Interviewer: The target is an FBD domain-containing protein from Brassicaceae.

Target sequence: MLLTDEMIQCCSTIKFSRLTKCKIFPSDSEWMDSLVPFLQNTPNLNFLIVDYTFTGRPPIASSSWSESNYDPKCLSTSLEKFELIGYGGRDEEQELVDYILTKSICLETAKISLRSTFLELEDKDTRLEELKAIPRASITSQLLLKT

Starting minibinder: PSKAARRLMALVRSMVPVLLEPGESREQVEEVMDFIRRALRVVRDPEVRRYLEENLRRLEEKVQ

This is the structural model for those sequences.
């Protein structure tokens, strides 16, 4: 364990009950392991932004979503807006969108802004259809794809 | 910086710039200021402390 007891207590037990908006900049292979615990500690989160614009090549090993013990409360009660900036068609990005869309009962909009390098992919249309095919927990939500 | 320190700094980065935007409530800002103050009581790495102190200063200026 690389964490001190005090840092572990500071990070893992703090709830940000008043926080309604955050913007995450993924930077390493382990950020996905931190996302679900973070969402569990932000029960009233309304707007989640994940910005991949400056994220470099993905790490060799991907994070796994299978380790969560329960879904964060904000996904069933408060999350109305999701934005992914810099979608490049990577599997991690697809897994994130899938997780948010399939769990967020209150979602009103999901905006996915496409990276310019994605527009050059030969299989871009297939990847866009995969995004559009994701089942949505919120039947009235809008999926917006932007260039 | 250690892995825990990087995660702490990433957490602060995900919250503070949003809180500095117009329209965020005082209660939201104060909640994060309290978190940073708690972190400063336990964090020893000078680089991490400097990062936390600068972010705390910015939030304190916002709520004045």
């Amino acid at each position: 364990m690389l964490l001190t007891d005090e840092m572990i207590q500071c990070c893992s037990t703090i709830k940000f009950s008043r926080l309604t908006k955050c913007k995450i900049f993924p930077s390493d292979s382990e950020w996905m392991d931190s996302l679900v615990p973070f969402l569990q500690n932000t029960p009233n989160l309304n707007f989640l932004i994940v910005d991949y614009t400056f994220t470099g090549r993905p790490p060799i090993a991907s994070s796994s979503w299978s380790e969560s013990n329960y879904d964060p409360k904000c996904l069933s009660t408060s999350l109305e807006k999701f934005e992914l900036i810099g979608y490049g068609g990577r599997d991690e990005e697809q897994e994130l969108v899938d997780y948010i869309l399939t769990k967020s009962i209150c979602l009103e909009t999901a905006k996915i802004s496409l990276r310019s390098t994605f527009l050059e992919l030969e299989d871009k249309d297939t990847r866009l259809e995969e995004l559009k095919a994701i089942p949505r927990a919120s039947i009235t939500s809008q999926l917006l794809l932007k260039t | 910086p250690s892995k825990a320190a990087r995660r702490l700094m990433a957490l602060v980065r995900s919250m503070v710039p949003v809180l500095l935007e117009p329209g965020e409530s005082r209660e939201q800002v104060e909640e994060v200021m309290d978190f940073i103050r708690r972190a400063l009581r336990v964090v020893r790495d000078p680089e991490v402390r400097r990062y936390l102190e600068e972010n705390l200063r910015r939030l304190e200026e916002k709520v004045q």

Designer: All structures and binding effects here are computed estimates, untested by experiment.

Interviewer: The first design is Phe35→Leu. In the binder's second helix, Phe35 rests against target Ile14 and Phe16. Is this variant a weaker or stronger partner?

Designer: Much weaker, the predictions suggest, with no reliable bound structure. Leucine is hydrophobic too, but probably cannot cover this loop as a broad aromatic ring does.

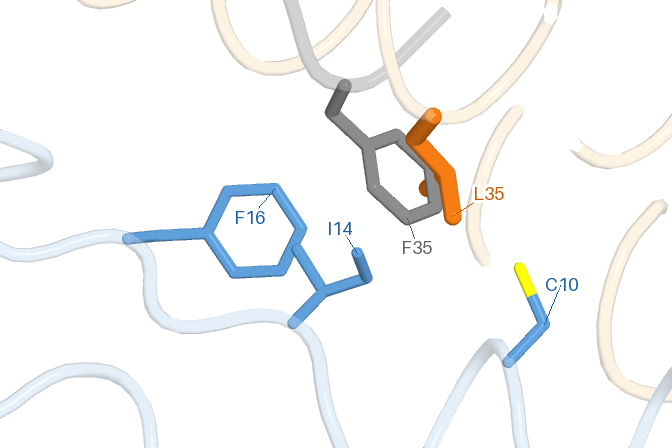
Phe35→Leu near target Cys10, Ile14 and Phe16, with the old side chain gray, the new one orange and target residues blue. Throughout, dashed lines are the polar contacts of just the one model drawn; the text counts only contacts that most of the models share.

Interviewer: Next is Leu8→Phe + Gln28→Lys. Leu8, in the first helix, grazes target Met7 and Cys11. Gln28, in the second, lies against target Arg18 and hydrogen-bonds to its backbone and to Thr20. Gain, loss or neutral?

Designer: A large predicted loss, leaving the placement uncertain. Phenylalanine may crowd its site, or lysine may be repelled by Arg18; the pairing hides which matters.

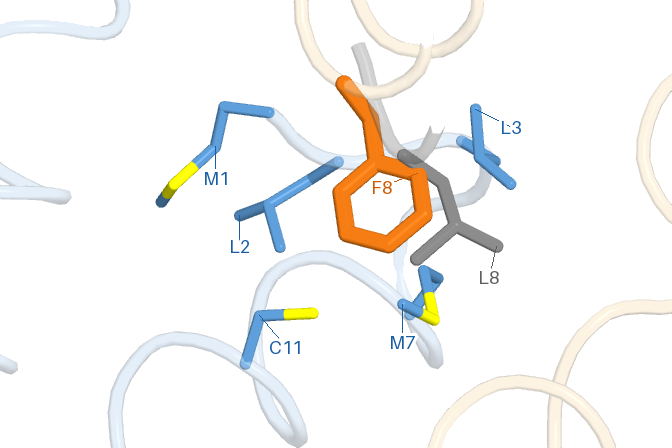
Leu8→Phe near target Leu3, Met7 and Cys11.

Interviewer: Binder Leu19, in the first helix, meets the target's own Leu19. Does Leu19→Met weaken binding?

Designer: Yes, greatly, in the model, and no convincing complex emerges. A branched side chain may fit this spot better than a flexible, linear one.

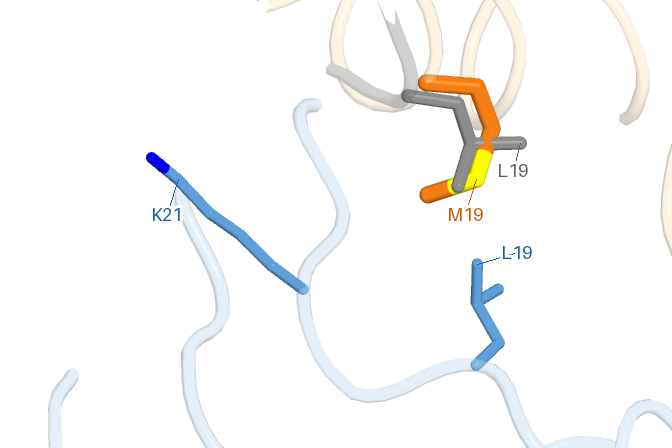
Leu19→Met near target Leu19 and Lys21.

Interviewer: Phe35→Met revisits the ring lying on target Ile14 and Phe16. Weaker or stronger?

Designer: Far weaker, it appears from modeling, without a dependable binding position. Like leucine, methionine lacks a flat face, so hydrophobicity alone seems insufficient here.

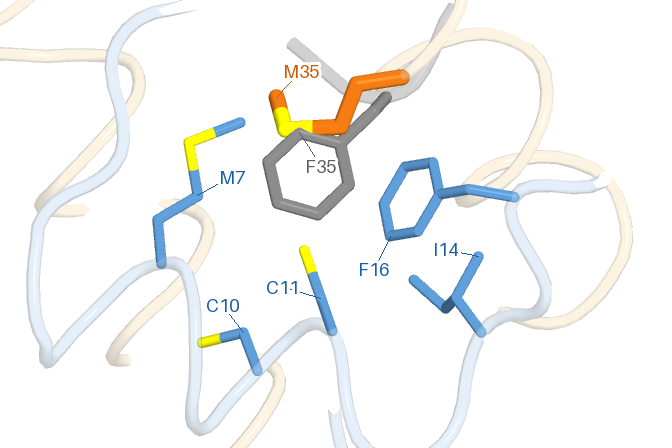
Phe35→Met near target Cys10, Ile14 and Phe16.

Interviewer: Take Lys3→Arg + Glu24→Arg. Lys3, early in the first helix, forms a salt bridge with target Glu30. Glu24, in the connecting loop, only brushes target Thr20. How would you label it?

Designer: A predicted gain, and this design becomes the baseline. Arg3 keeps the salt bridge. Arg24 hydrogen-bonds to Thr20 and leans on target Lys21, despite their like charges. Its longer reach may help, but neither replacement can be credited alone.

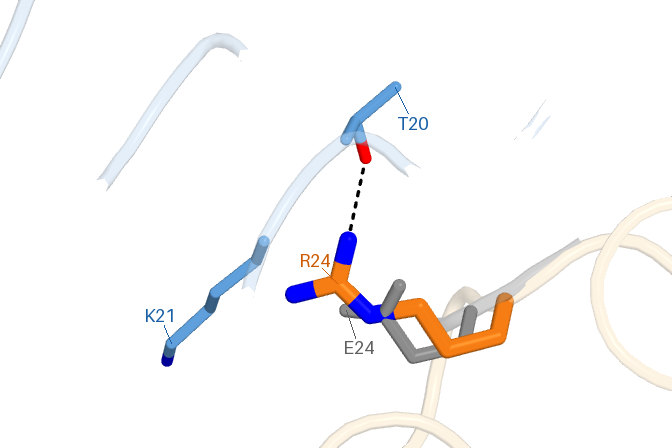
Glu24→Arg near target Thr20 and Lys21.

Interviewer: Now Arg3→Lys + Met15→Arg. Arg3 pairs with target Glu30, while Met15, in the first helix, sits against target Phe16 and Leu19. Is binding weaker?

Designer: Yes, the prediction is much weaker, with no trustworthy arrangement. Lys3 makes the same salt bridge in the starting design, so I suspect the charge introduced among hydrophobic residues at position 15, though it isn't tested separately.

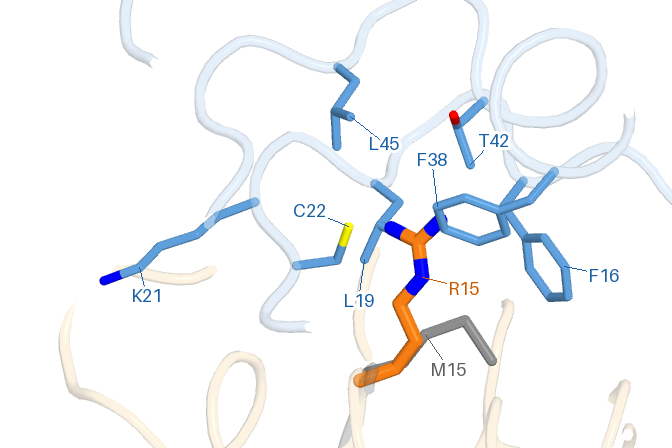
Met15→Arg, overlaid on the earlier design's pose, near target Phe16, Leu19 and Phe38.

Interviewer: Ser14, in the binder's first helix, contacts target Ile24 and makes a backbone-to-backbone hydrogen bond with Lys23. Is Ser14→Ala a weaker or stronger partner?

Designer: On this baseline it is predicted to be far weaker, and its position is unresolved. The contacts don't explain that, since alanine can make the same backbone bond.

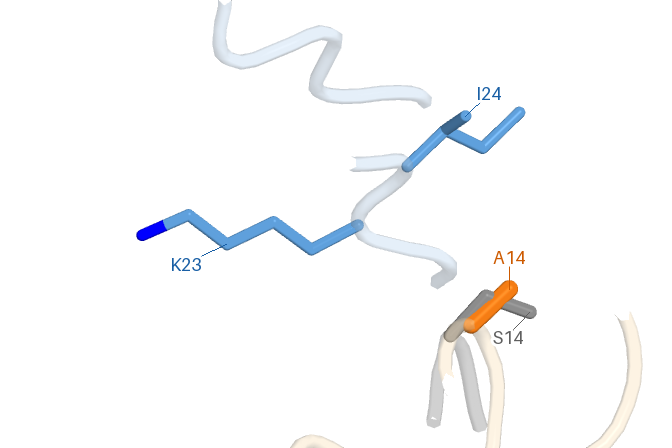
Ser14→Ala near target Lys23 and Ile24.

Interviewer: Val18, in the first helix, lies on the target strand at Lys21 and Cys22. Is Val18→Glu a gain, a loss or neutral?

Designer: A large computed loss, with no credible docking. Although target lysines are nearby, this site may need a compact nonpolar group, and shielding a carboxylate from water is costly.

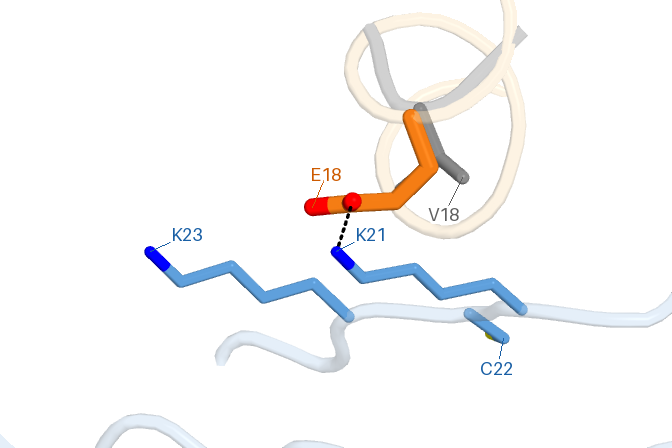
Val18→Glu near target Lys21, Cys22 and Lys23.

Interviewer: Consider Val18→Ile + Arg38→Met. Val18 touches target Lys21 and Cys22, and Arg38, in the second helix, touches target Ile14. Does the pair weaken binding?

Designer: Yes, sharply, by prediction, and the model cannot place the binder reliably. Isoleucine's extra carbon could crowd the strand, but losing Arg38 could equally be responsible.

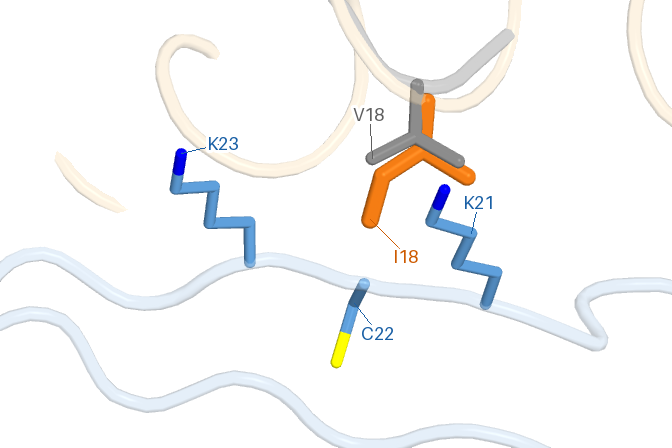
Val18→Ile, overlaid on the earlier design's pose, near target Lys21, Cys22 and Lys23.

Interviewer: What about Arg3→Gln + Ala5→Ser? Arg3 bridges to target Glu30, and Ala5, in the same helix, has no lasting target contact. Weaker or stronger?

Designer: Much weaker is the expectation, with the bound geometry in doubt. Glutamine cannot form the salt bridge, and serine favors helices less than alanine. Either could contribute.

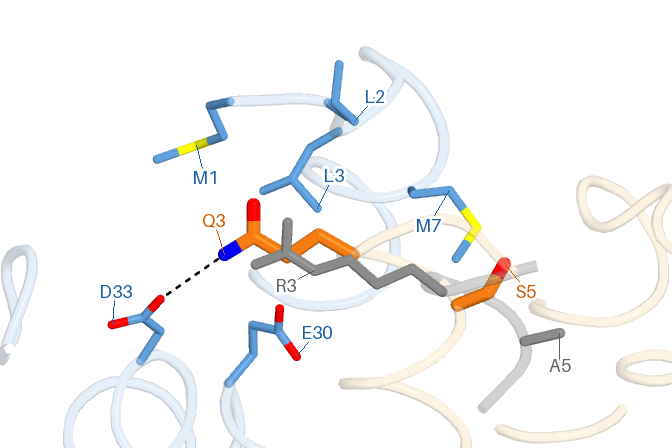
Arg3→Gln + Ala5→Ser, with target Leu3, Met7, Glu30 and Asp33.

Interviewer: Glu31, in the second helix, nestles against target Phe16, Ser17 and Arg18, hydrogen-bonding to the backbone of the last two. What label does Glu31→Val get?

Designer: A heavy predicted loss, with no well-defined complex. A carboxylate suits the exposed backbone amides of a loop. Valine's side chain accepts no hydrogen bonds, so it probably removes an anchor.

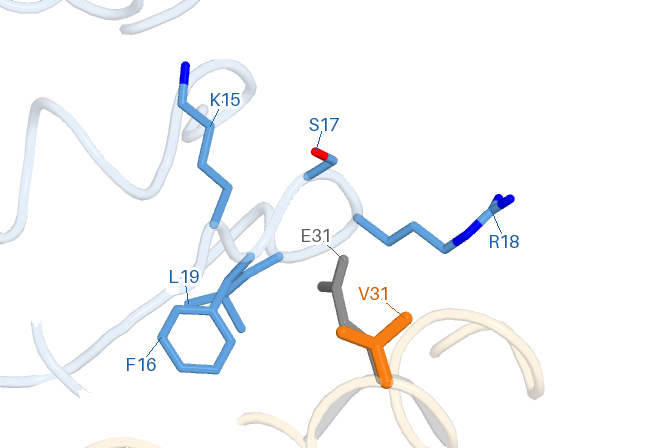
Glu31→Val, overlaid on the earlier design's pose, near target Phe16, Ser17 and Arg18.

Interviewer: In the baseline, Gln28 rests on target Arg18 and hydrogen-bonds to its backbone. Does Gln28→Asp make a weaker binder?

Designer: Yes, far weaker in the model, and no placement is convincing. A negative charge beside arginine looks attractive, but aspartate is shorter and cannot donate a hydrogen bond. Glutamine's reach and neutral amide may be what counts, which also fits the earlier design containing Lys28.

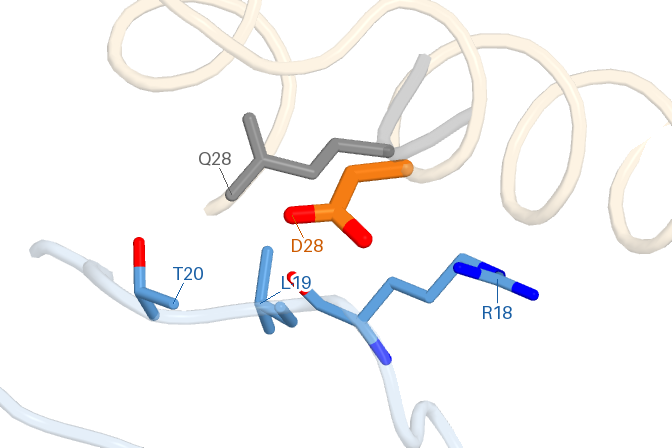
Gln28→Asp, overlaid on the earlier design's pose, near target Arg18, Leu19 and Thr20.

Interviewer: Then Ser2→Arg + Ser14→Pro. Ser2, just before the first helix, makes no steady target contact. Ser14 touches target Ile24 and bonds to Lys23 through its backbone. Weaker or stronger?

Designer: Much weaker, going by the prediction, with no secure bound position. Proline lacks a backbone amide hydrogen and may distort the helix where it meets the strand, although Arg2 cannot be ruled out.

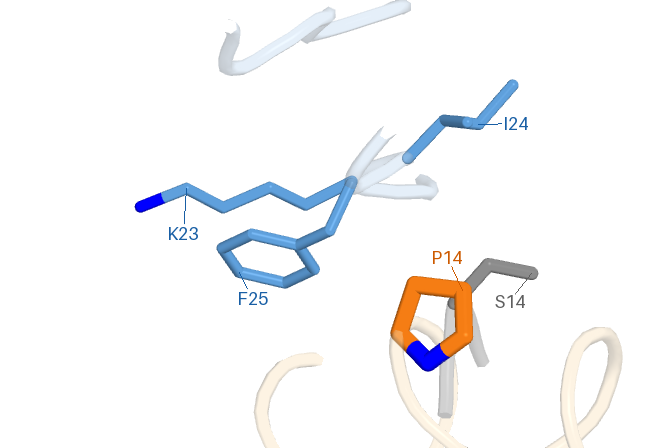
Ser14→Pro near target Lys23, Ile24 and Phe25.

Interviewer: Leu11, in the baseline's first helix, contacts target Phe38. Is Leu11→Met a gain, a loss or neutral?

Designer: A computed gain, so it joins the baseline. Met11 reaches target Cys11 and Phe16 as well as Phe38. Binder Arg7 also picks up target Ser34, and binder Met15 picks up Phe38. The longer, flexible side chain probably fills this hydrophobic patch better and lets the helix settle.

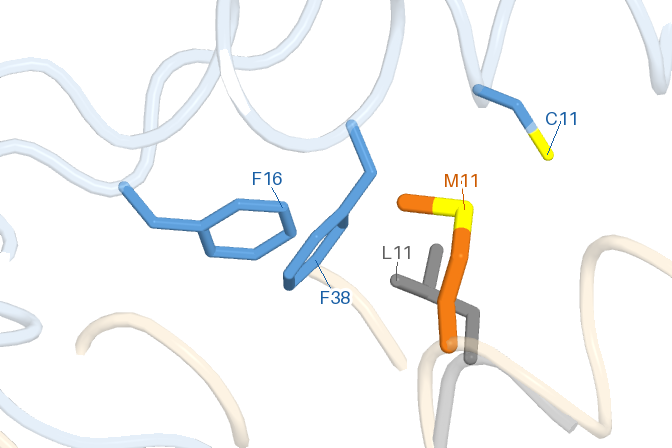
Leu11→Met near target Cys11, Phe16 and Phe38.

Interviewer: Ser14→Ala comes up on this baseline, where Ser14 still touches target Ile24 and shares a backbone bond with Lys23. Does it weaken binding?

Designer: No, binding is predicted to be stronger, and the replacement is kept. Ala14 preserves both interactions. Binder Ala10 now meets target Trp31, and binder Arg13 gains a salt bridge with target Asp28.

The two backgrounds tested differ only by Leu11→Met, so the effect seems to depend on context. Perhaps alanine's nonpolar, helix-favoring character pays off once Met11 seats the helix, though the contacts don't establish that.

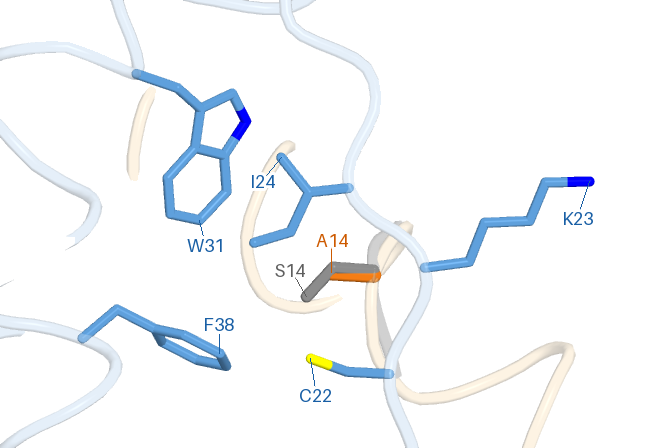
Ser14→Ala near target Lys23, Ile24, Trp31 and Phe38.

Interviewer: Val29, in the second helix, has no persistent contact with the target. Is Val29→Ile a weaker or stronger partner?

Designer: Apparently neither: predicted binding is about the same, and the baseline keeps valine. Ile29 also stays clear of the target, which probably explains why the extra carbon matters little.

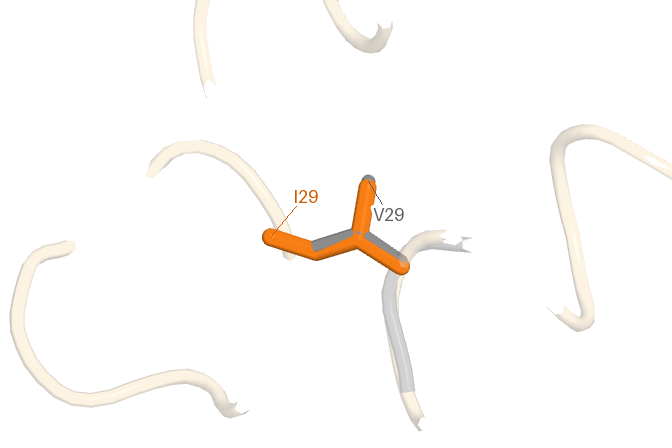
Val29→Ile, with no target residue close enough to be drawn.

Interviewer: Which design is best overall?

Designer: The one carrying Lys3→Arg + Leu11→Met + Ser14→Ala + Glu24→Arg. Its modeled interface is confident, and its predicted binding is far better than the starting design's.

Final sequence: PSRAARRLMAMVRAMVPVLLEPGRSREQVEEVMDFIRRALRVVRDPEVRRYLEENLRRLEEKVQ

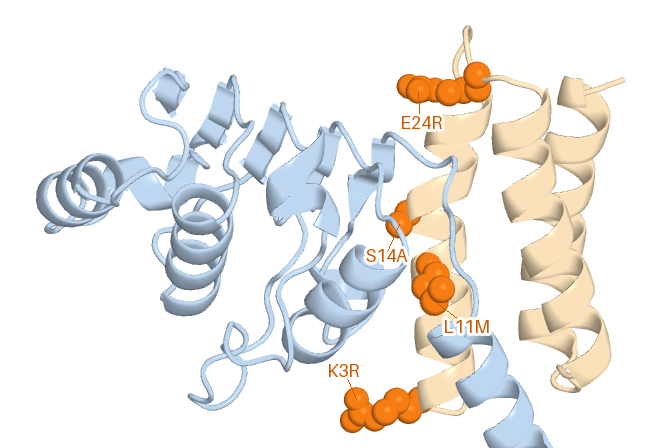
The final complex, with the target pale blue, the binder pale orange and side chains that differ from the start as orange spheres.

Interviewer: What does this target want from a binder?

Designer: The predictions favor a closely fitted hydrophobic center around target Phe16 and Phe38. The binder supplies flexible Met11 and Met15, aromatic Phe35 against target Ile14 and Phe16, and branched Leu19 against target Leu19. Along the target strand from Lys21 to Ile24, they favor compact Val18 and, with Met11 present, Ala14.

Around that center, they favor binder Glu31 and Gln28 bonding to the target loop's backbone at Ser17 and Arg18. The best model also pairs binder Arg3 with target Glu30, Arg13 with Asp28 and Glu21 with Lys21, and has binder Arg24 reaching target Thr20, though none of these is tested alone.

They argue against leucine or methionine at binder position 35, methionine at 19, glutamate at 18, valine at 31 and aspartate at 28. A charge at 15 and proline at 14 look risky too, on the evidence of paired replacements only. Even conservative replacements can shift predicted binding greatly, and one that fares poorly may deserve another try after a neighbor changes.